Researcher: We start from two sequences. The target is a DUF4232 domain-containing protein from Rhodanobacteraceae, possibly one domain of it.
Target sequence: MLALLAMTALAAAPATVPASPCRAETLALRTDGENGNFDGMSHGGTRLIVRNTGSSDCLLPGLPTVIFLDADGKTLATERKAPAGMHPGPVVLPVRLAPGAEASTPLRWVSGEVYDDSRCVSIARVRVRYGAKALVEGPASGRICAPGDAPAAVEQPPLSLTK
The binder is a nanobody.
Starting binder sequence: QVQLQESGGGLVQPGGSLRLSCAASGRIPDDYFTSWFRQAPGKEREFVATAFSNSAEKFYADSVQGRFTVSRDNAKNTVYLQMNSLKPEDTAVYYCAIIRYINTGSFYVYWGQGTQVTVSS

Here is the predicted structure of the unmutated complex.
């Protein structure tokens, strides 16, 4: 029974990888404190991890919008702080996620009352927006602080593939 | 090989609008996406927006979300960037790029020449 030669002769053609955005329902979002690796005297953070649970390759932007929410579901005012990069680094391209692959970024913020008028809030969830309707949400934790009513700064490098 | 030509840049007052075009010609890849990037003096080239050839979904940088709209005219092989509510910090050379992923871990990027956008009073 050996019409199977065609299956084994399926040489690895240089296939064009589909250039499609990830669908939100095929993404899972989590955070990982890395056993306290992000915890400092007045600093906090977490690793934000996005996994492709679908069956096809897909793309995410390298710097998606990250939104934190408290336990009541209220959006916390934050502002992304990009790493200081003056010249000439590689451009931040969309990240390609194979099925089961993950991309992540280490997020960092101020977690202590280091300001004269510190305002601190507890993070309960994180939301990632990467298109007008493309939104994925997952659990998160941490304490984040800002001066007064100012948005809290969150240092967010581009997503990178894990492993 | 594909060739890209940007147009539509210029000088505009804060709060104003511009529409950039990126016209593709030559041998256009079958499966690709088009991204806009920008580079301000003294800064790295940064991502702005992405339009896909095979999806209506769009990506936007956080700094332009809600103000810029990317769109695609497949018949003309042209991608547009509508820039509204312009701010001085949007001043940059804007580049379009066609990006085509091949196999695992590699891709091709085809860059345009760039078009200057200046937002000043």
């Amino acid at each position: 029974m050996l019409a199977l030669l065609a299956m084994t002769a399926l040489a690895a053609a240089p296939a064009t990888v589909p250039a499609s955005p990830c669908r939100a329902e095929t993404l899972a979002l989590r955070t990982d404190g890395e056993n306290g690796n992000f915890d400092g005297m007045s600093h906090g953070g977490t690793r934000l991890i996005v996994r492709n649970t679908g069956s096809s390759d897909c793309l995410l932007p390298g710097l998606p919008t990250v939104i934190f929410l408290d336990a009541d579901g209220k959006t916390l005012a934050t502002e992304r702080k990009a790493p200081a990069g003056m010249h000439p680094g590689p451009v931040v391209l969309p990240v390609r996620l194979a099925p089961g692959a993950e991309a992540s970024t280490p997020l960092r913020w101020v977690s202590g009352e280091v300001y004269d008028d510190s305002r601190c809030v507890s993070i309960a969830r994180v939301r990632v927006r990467y298109g007008a309707k493309a939104l994925v949400e997952g659990p998160a934790s941490g304490r984040i602080c800002a001066p007064g009513d100012a948005p809290a700064a969150v240092e967010q490098p581009p997503l990178s593939l894990t492993k | 090989q594909v060739q890209l030509q940007e147009s539509g840049g210029g000088l505009v007052q804060p709060g104003g609008s511009l529409r950039l075009s990126c016209a593709a010609s030559g041998r256009i890849p079958d499966d690709y996406f088009t991204s806009w990037f920008r580079q301000a003096p003294g800064k790295e080239r940064e991502f702005v927006a992405t339009a896909f050839s095979n999806s209506a979904e769009k990506f936007y940088a956080d700094s332009v979300q809600g103000r810029f709209t990317v769109s695609r005219d497949n018949a003309k092989n042209t991608v547009y960037l509508q820039m509204n509510s312009l701010k001085p910090e949007d001043t940059a050379v804007y580049y379009c790029a066609i990006i085509r992923y091949i196999n695992t871990g590699s891709f091709y990027v085809y860059w345009g020449q760039g078009t200057q956008v200046t937002v000043s009073s």
Where does it sit?

Modeller: Residues are numbered straight along each chain, not by an antibody scheme. Every structure and binding effect we discuss is a computer's estimate, not a laboratory result. The target site is mostly greasy: L59, L60 and V95 in strands, with P18, P21, P61, L93, P94 and Y130 in loops. R80 and R96 add positive charge. On the binder, F33 in CDR1, F52 and F59 in CDR2 and Y101 in CDR3 meet much of that surface, while framework residues F37, R45 and W111 lie against the target's V91.

Researcher: Take the first design, E to P at position 57. E57 is in CDR2 and rests against the target's P21. What does proline do?

Modeller: It is a poorer predicted binder than the start, so the start stays the best design so far. The model gives no reliable placement for P57. Only one contact is at stake, so the contacts don't really explain the drop.

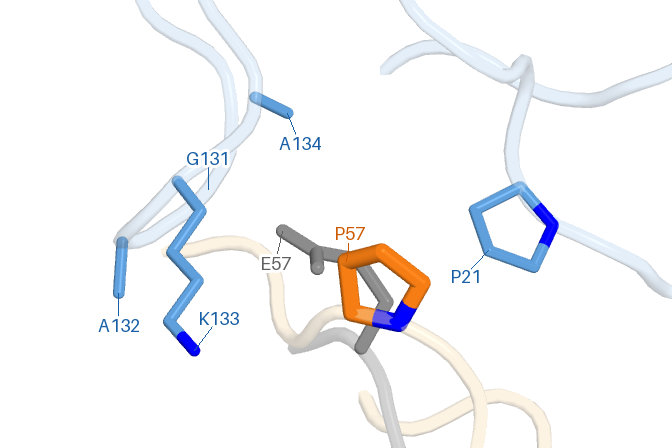
E to P at position 57, with the old side chain gray, the new one orange and target residues, including P21 and G131, blue. Only one of the repeated predictions is pictured each time, with dashes for its possible hydrogen bonds; only those that persist from model to model count as bonds in the text.

Researcher: The next design has two changes: F to P at position 33 and F to E at position 59. F33 touches the target's A19, L59 and P94. F59 touches P21, L59, L60, P61, P94 and Y130.

Modeller: Computed binding goes down, and the start remains the best design so far. Neither new residue is placed with confidence. A likely reason is that glutamate brings negative charge to a greasy patch, but the pair can't show how much each change matters.

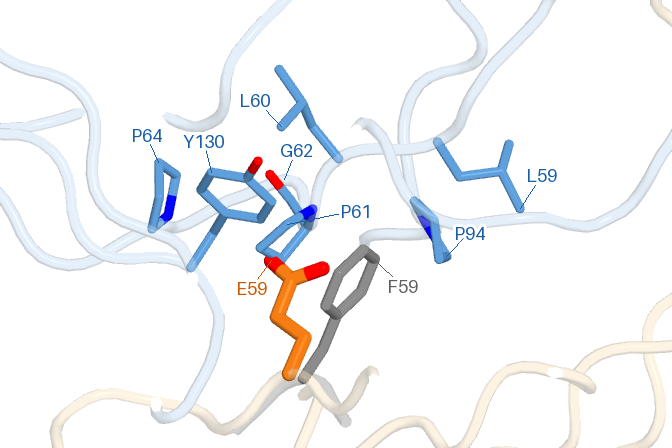
F to E at position 59, drawn with target residues L59, L60, P61, P94 and Y130.

Researcher: Now S to K at position 55 and Y to K at position 101. S55 sits against P21. Y101, in CDR3, packs against V17, L59 and R96, pairs backbone to backbone with V17, and its side chain hydrogen-bonds to the backbone of P94.

Modeller: This design is inferior by the score, and the start is kept. The model can't settle either lysine. One plausible problem is that K101 would put a positive charge near the target's R96, where an aromatic ring had been. The share due to K55 is unknown.

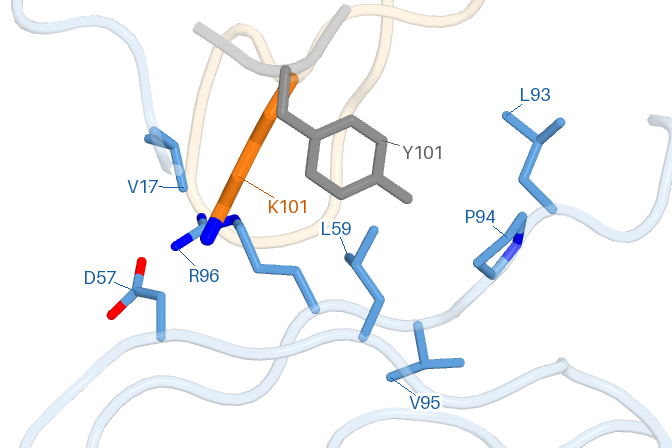
Y to K at position 101, drawn with target residues including L59, P94 and R96.

Researcher: What about a single change, V to I at position 109? V109 is in CDR3 and only grazes L93.

Modeller: It is predicted to bind more tightly than the start, and becomes the best design so far. I109 now packs against L93, and E57 gains contact with G131. The larger greasy side chain probably covers L93 better.

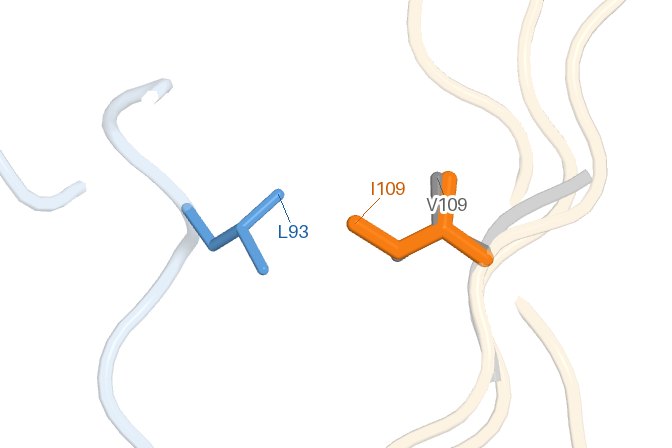
V to I at position 109, drawn with target residue L93.

Researcher: On that background, K to H at position 58. K58 is in CDR2, with only slight contact to G131 and A132.

Modeller: The histidine design is superior by the score and is carried forward. H58 itself has only light contact, with Y130 and G131, so its own contacts don't explain the gain. Nearby, E57 now hydrogen-bonds to the backbone of K133 and F59 reaches P94, while D31 loses P18. Those neighbours may matter more than the histidine's own touch.

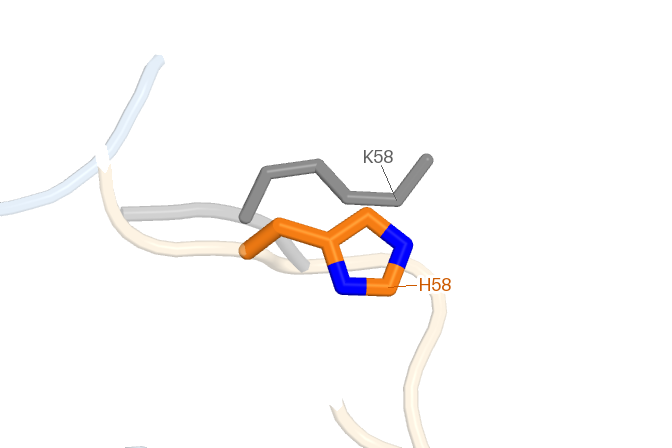
K to H at position 58, with no target residue close enough to be drawn.

Researcher: Next, F to G at position 59, alone. The phenylalanine still covers P21, L59, L60, P61, P94 and Y130.

Modeller: Computed binding falls by a large margin, so the H58 design remains the best so far. No dependable pose is found for G59. Glycine has no side chain to fill this greasy surface, which probably accounts for much of the loss.

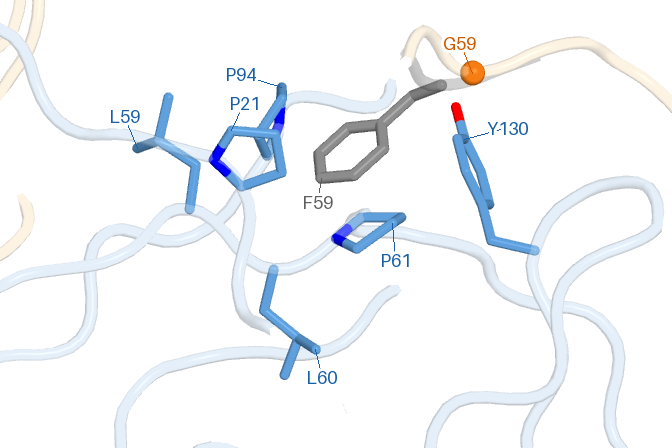
F to G at position 59, drawn with target residues P21, L59, L60, P61, P94 and Y130.

Researcher: Let's revisit E to P at position 57, now with I109 and H58 in place. Here E57 packs on G131 and A134, and its side chain hydrogen-bonds to the backbone of A132 and K133.

Modeller: The change is predicted to bind more weakly, and E57 is retained. P57 only skims P21; A56 picks up P21 while S55 lets it go. Proline's side chain can't form the hydrogen bonds that glutamate made, a likely cost.

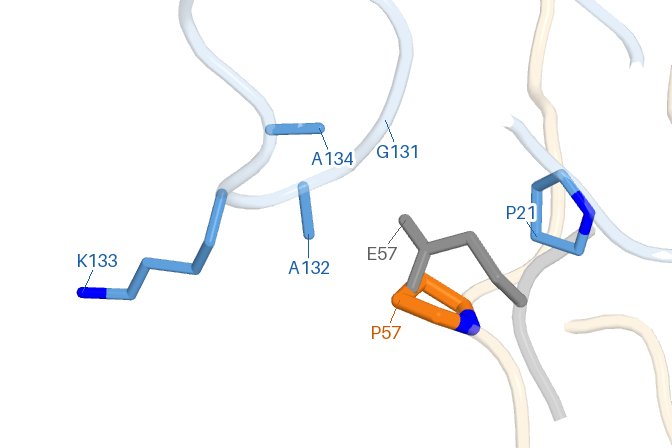
E to P at position 57 in the later background, drawn with target residues P21, G131, A132, K133 and A134.

Researcher: And its neighbour, A to E at position 56? A56 has no lasting contact with the target.

Modeller: The score is essentially unchanged, so the best design so far stays as it was. E56 finds no lasting contact either, which fits the flat result.

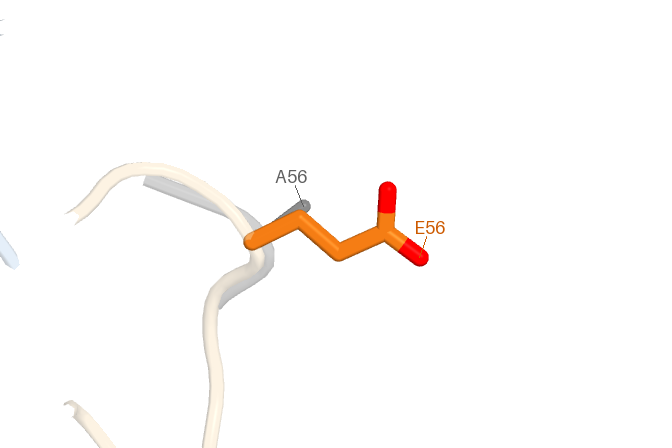
A to E at position 56, with no target residue close enough to be drawn.

Researcher: Then a pair: F to H at position 33 and S to G at position 53. F33 currently meets L59 and P94, while S53 has no stable contact.

Modeller: This is a much poorer predicted binder, and the best design so far is kept. Neither residue gets a trustworthy position. Histidine is more polar than phenylalanine and may suit L59 and P94 less well, though glycine at 53 could also contribute.

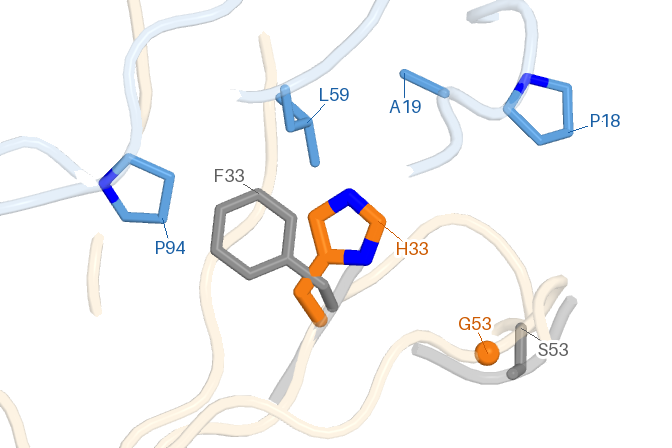
F to H at position 33 and S to G at position 53, drawn with target residues P18, A19, L59 and P94.

Researcher: Now F to S at position 52, alone. F52 is a CDR2 residue packed against P21 and L59.

Modeller: It is far inferior by the score, and F52 stays. The model offers no clear pose for S52. A small polar side chain is probably a poor replacement for an aromatic ring on this proline and leucine.

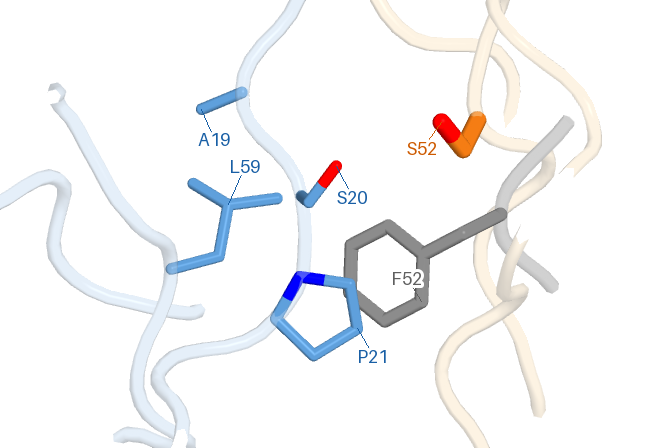
F to S at position 52, drawn with target residues A19, S20, P21 and L59.

Researcher: Leucine is at least greasy. What about F to L at position 59 together with Y to N at position 101? F59 keeps its six contacts; Y101 packs on R96 and its side chain hydrogen-bonds to the backbone of P94.

Modeller: Computed binding goes down sharply, and the best design so far is unchanged. Neither new side chain is confidently placed. Both changes remove an aromatic ring, which may be the shared weakness, but the two effects can't be separated.

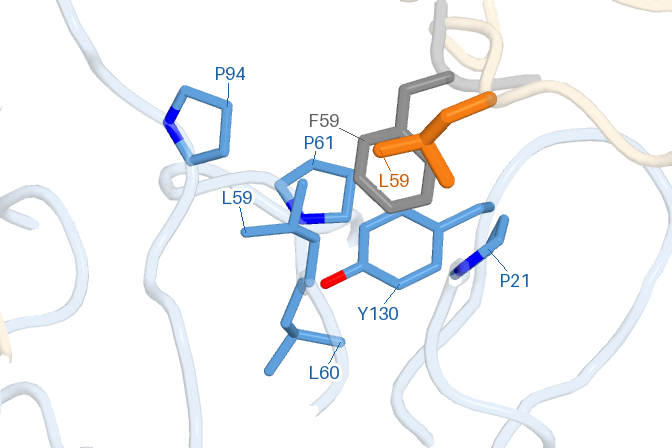
F to L at position 59, drawn with target residues P21, L59, L60, P61, P94 and Y130.

Researcher: Next, A to E at position 56 and E to P at position 57, together. A56 has no lasting contact; E57 has G131, A134 and the backbone hydrogen bonds at A132 and K133.

Modeller: Together they make a better predicted binder, and the pair is carried forward. P57 now packs against P21, Y130, G131 and A134, E56 just reaches P21, and D30 gains P18. On this same background, E56 alone is neutral and P57 alone is worse, so the benefit belongs to the combination. Broader greasy contact by P57 may outweigh the lost hydrogen bonds.

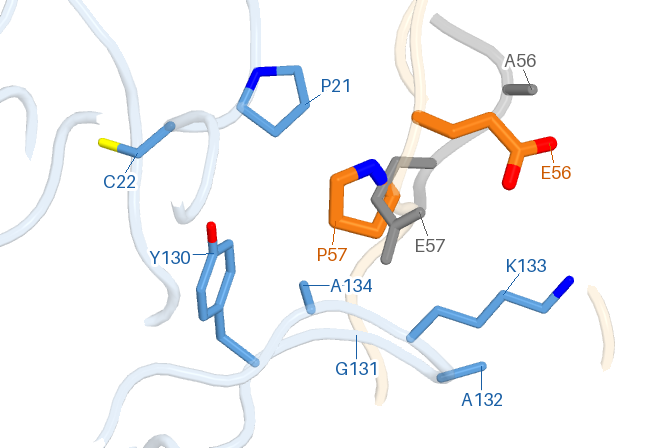
A to E at position 56 and E to P at position 57, drawn with target residues including P21, Y130, G131 and A134.

Researcher: With those in place, try F to V at position 33 and G to N at position 105. F33 touches A19, L59 and P94; G105, in CDR3, has no stable contact.

Modeller: This pair is predicted to bind more tightly and becomes the best design so far. V33 keeps only L59, and N105 lightly meets L161. Elsewhere, F47 takes up P94 and I109 packs on L93, though R45 loses V91. F47 may make up for what the smaller valine gives up at P94. Which change deserves the credit is unknown.

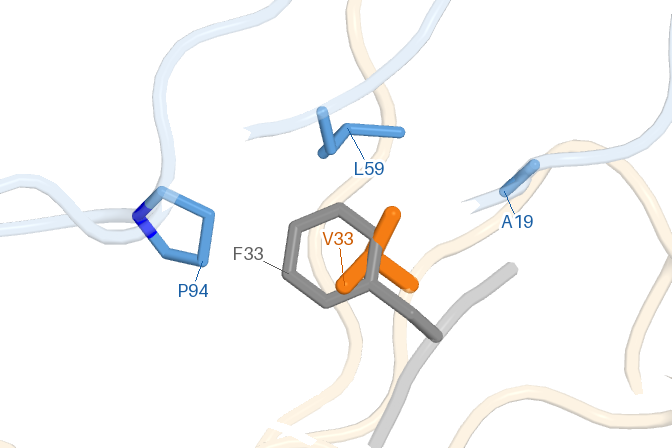
F to V at position 33, drawn with target residues A19, L59 and P94.

Researcher: Now D to Y at position 31 and T to I at position 50. D31, in CDR1, packs on T16; T50, in CDR2, only brushes P94.

Modeller: The pair is inferior by the score, so D31 and T50 stay. I50 does pack on P94, and Y31 lightly touches T16, V17, P18 and A19. But F47 loses P94, P57 loses G131, and D62 trades its salt bridge with R80 for one with R129. The local gains may simply displace contacts that were already useful.

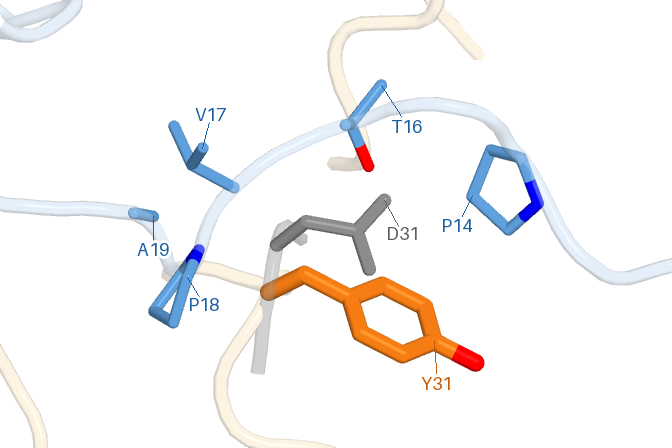
D to Y at position 31, drawn with target residues P14, T16, V17, P18 and A19.

Researcher: What of S to I at position 55 with N to W at position 103? S55 packs on P21, and the backbone of N103 hydrogen-bonds to R96.

Modeller: Computed binding drops, and the best design so far holds. Neither I55 nor W103 keeps a steady contact, so the P21 packing and the R96 hydrogen bond are both missing. That probably hurts, in shares we can't assign.

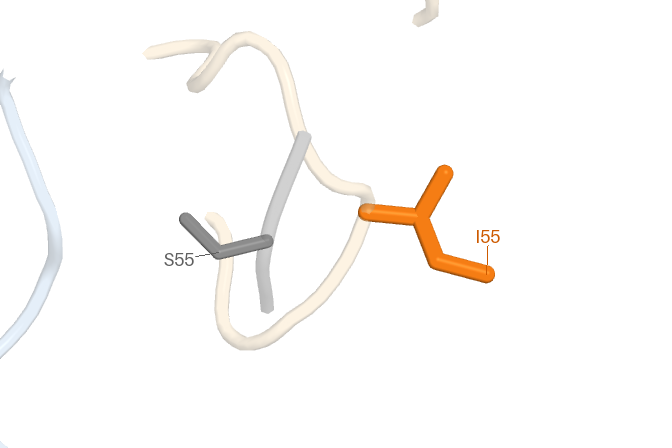
S to I at position 55, with the old binder laid onto the new pose and no target residue close enough to be drawn.

Researcher: One more pair: I to K at position 102 and F to W at position 107. I102 barely meets R96, and F107 packs on L93.

Modeller: There is no real difference by the score, and the best design so far is not replaced. K102 still barely meets R96, and W107 still packs on L93. Swapping one aromatic ring for another probably preserves that contact.

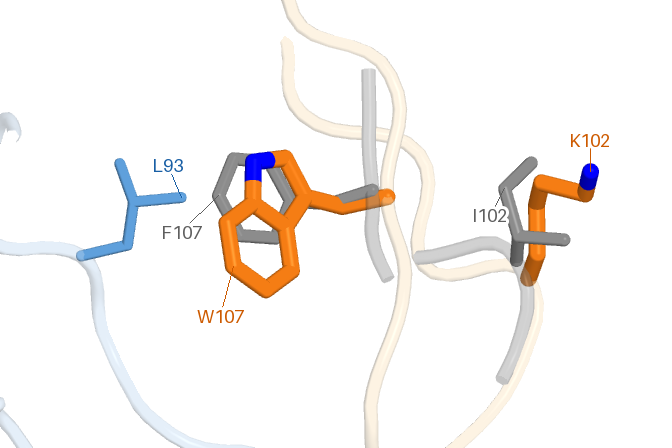
I to K at position 102 and F to W at position 107, drawn with target residue L93.

Researcher: So which design is the overall best?

Modeller: The one with V33, E56, P57, H58, N105 and I109. It is a far better predicted binder than the start, and its modelled interface is confident.
Final binder sequence: QVQLQESGGGLVQPGGSLRLSCAASGRIPDDYVTSWFRQAPGKEREFVATAFSNSEPHFYADSVQGRFTVSRDNAKNTVYLQMNSLKPEDTAVYYCAIIRYINTNSFYIYWGQGTQVTVSS

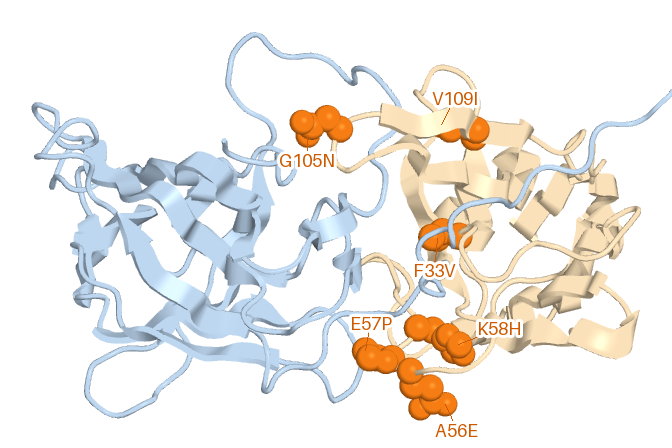
The whole final complex, with the target pale blue, the binder pale orange and the side chains that differ from the start as orange spheres.

Researcher: What, then, does this target want from a binder?

Modeller: The predictions favor aromatic rings in the middle of CDR2. F52 covers A19, S20, P21 and L59, and F59 spans P21 to Y130; serine at 52 and glycine at 59 are each costly alone. At 101, tyrosine is favored for its contacts with L59, R96 and the P94 backbone, though lysine and asparagine were only tried in pairs. Near L93, isoleucine at 109 is favored over valine, and an aromatic residue at 107 looks suitable.

Other positions depend on context. Proline at 57 is favored only alongside glutamate at 56. Valine at 33 appears in the best design, but only together with N105, so its own value is open. Histidine at 58 helps for reasons the contacts don't show. Serine at 55 is the safer choice beside P21, since lysine and isoleucine both appear in losing pairs. D62 is worth keeping, as it bonds to T65 and R80, though no change there tests it.

What to avoid is stripping the rings from 52 and 59, and, more tentatively, placing charge against the leucines and prolines or a positive charge at 101 near R96.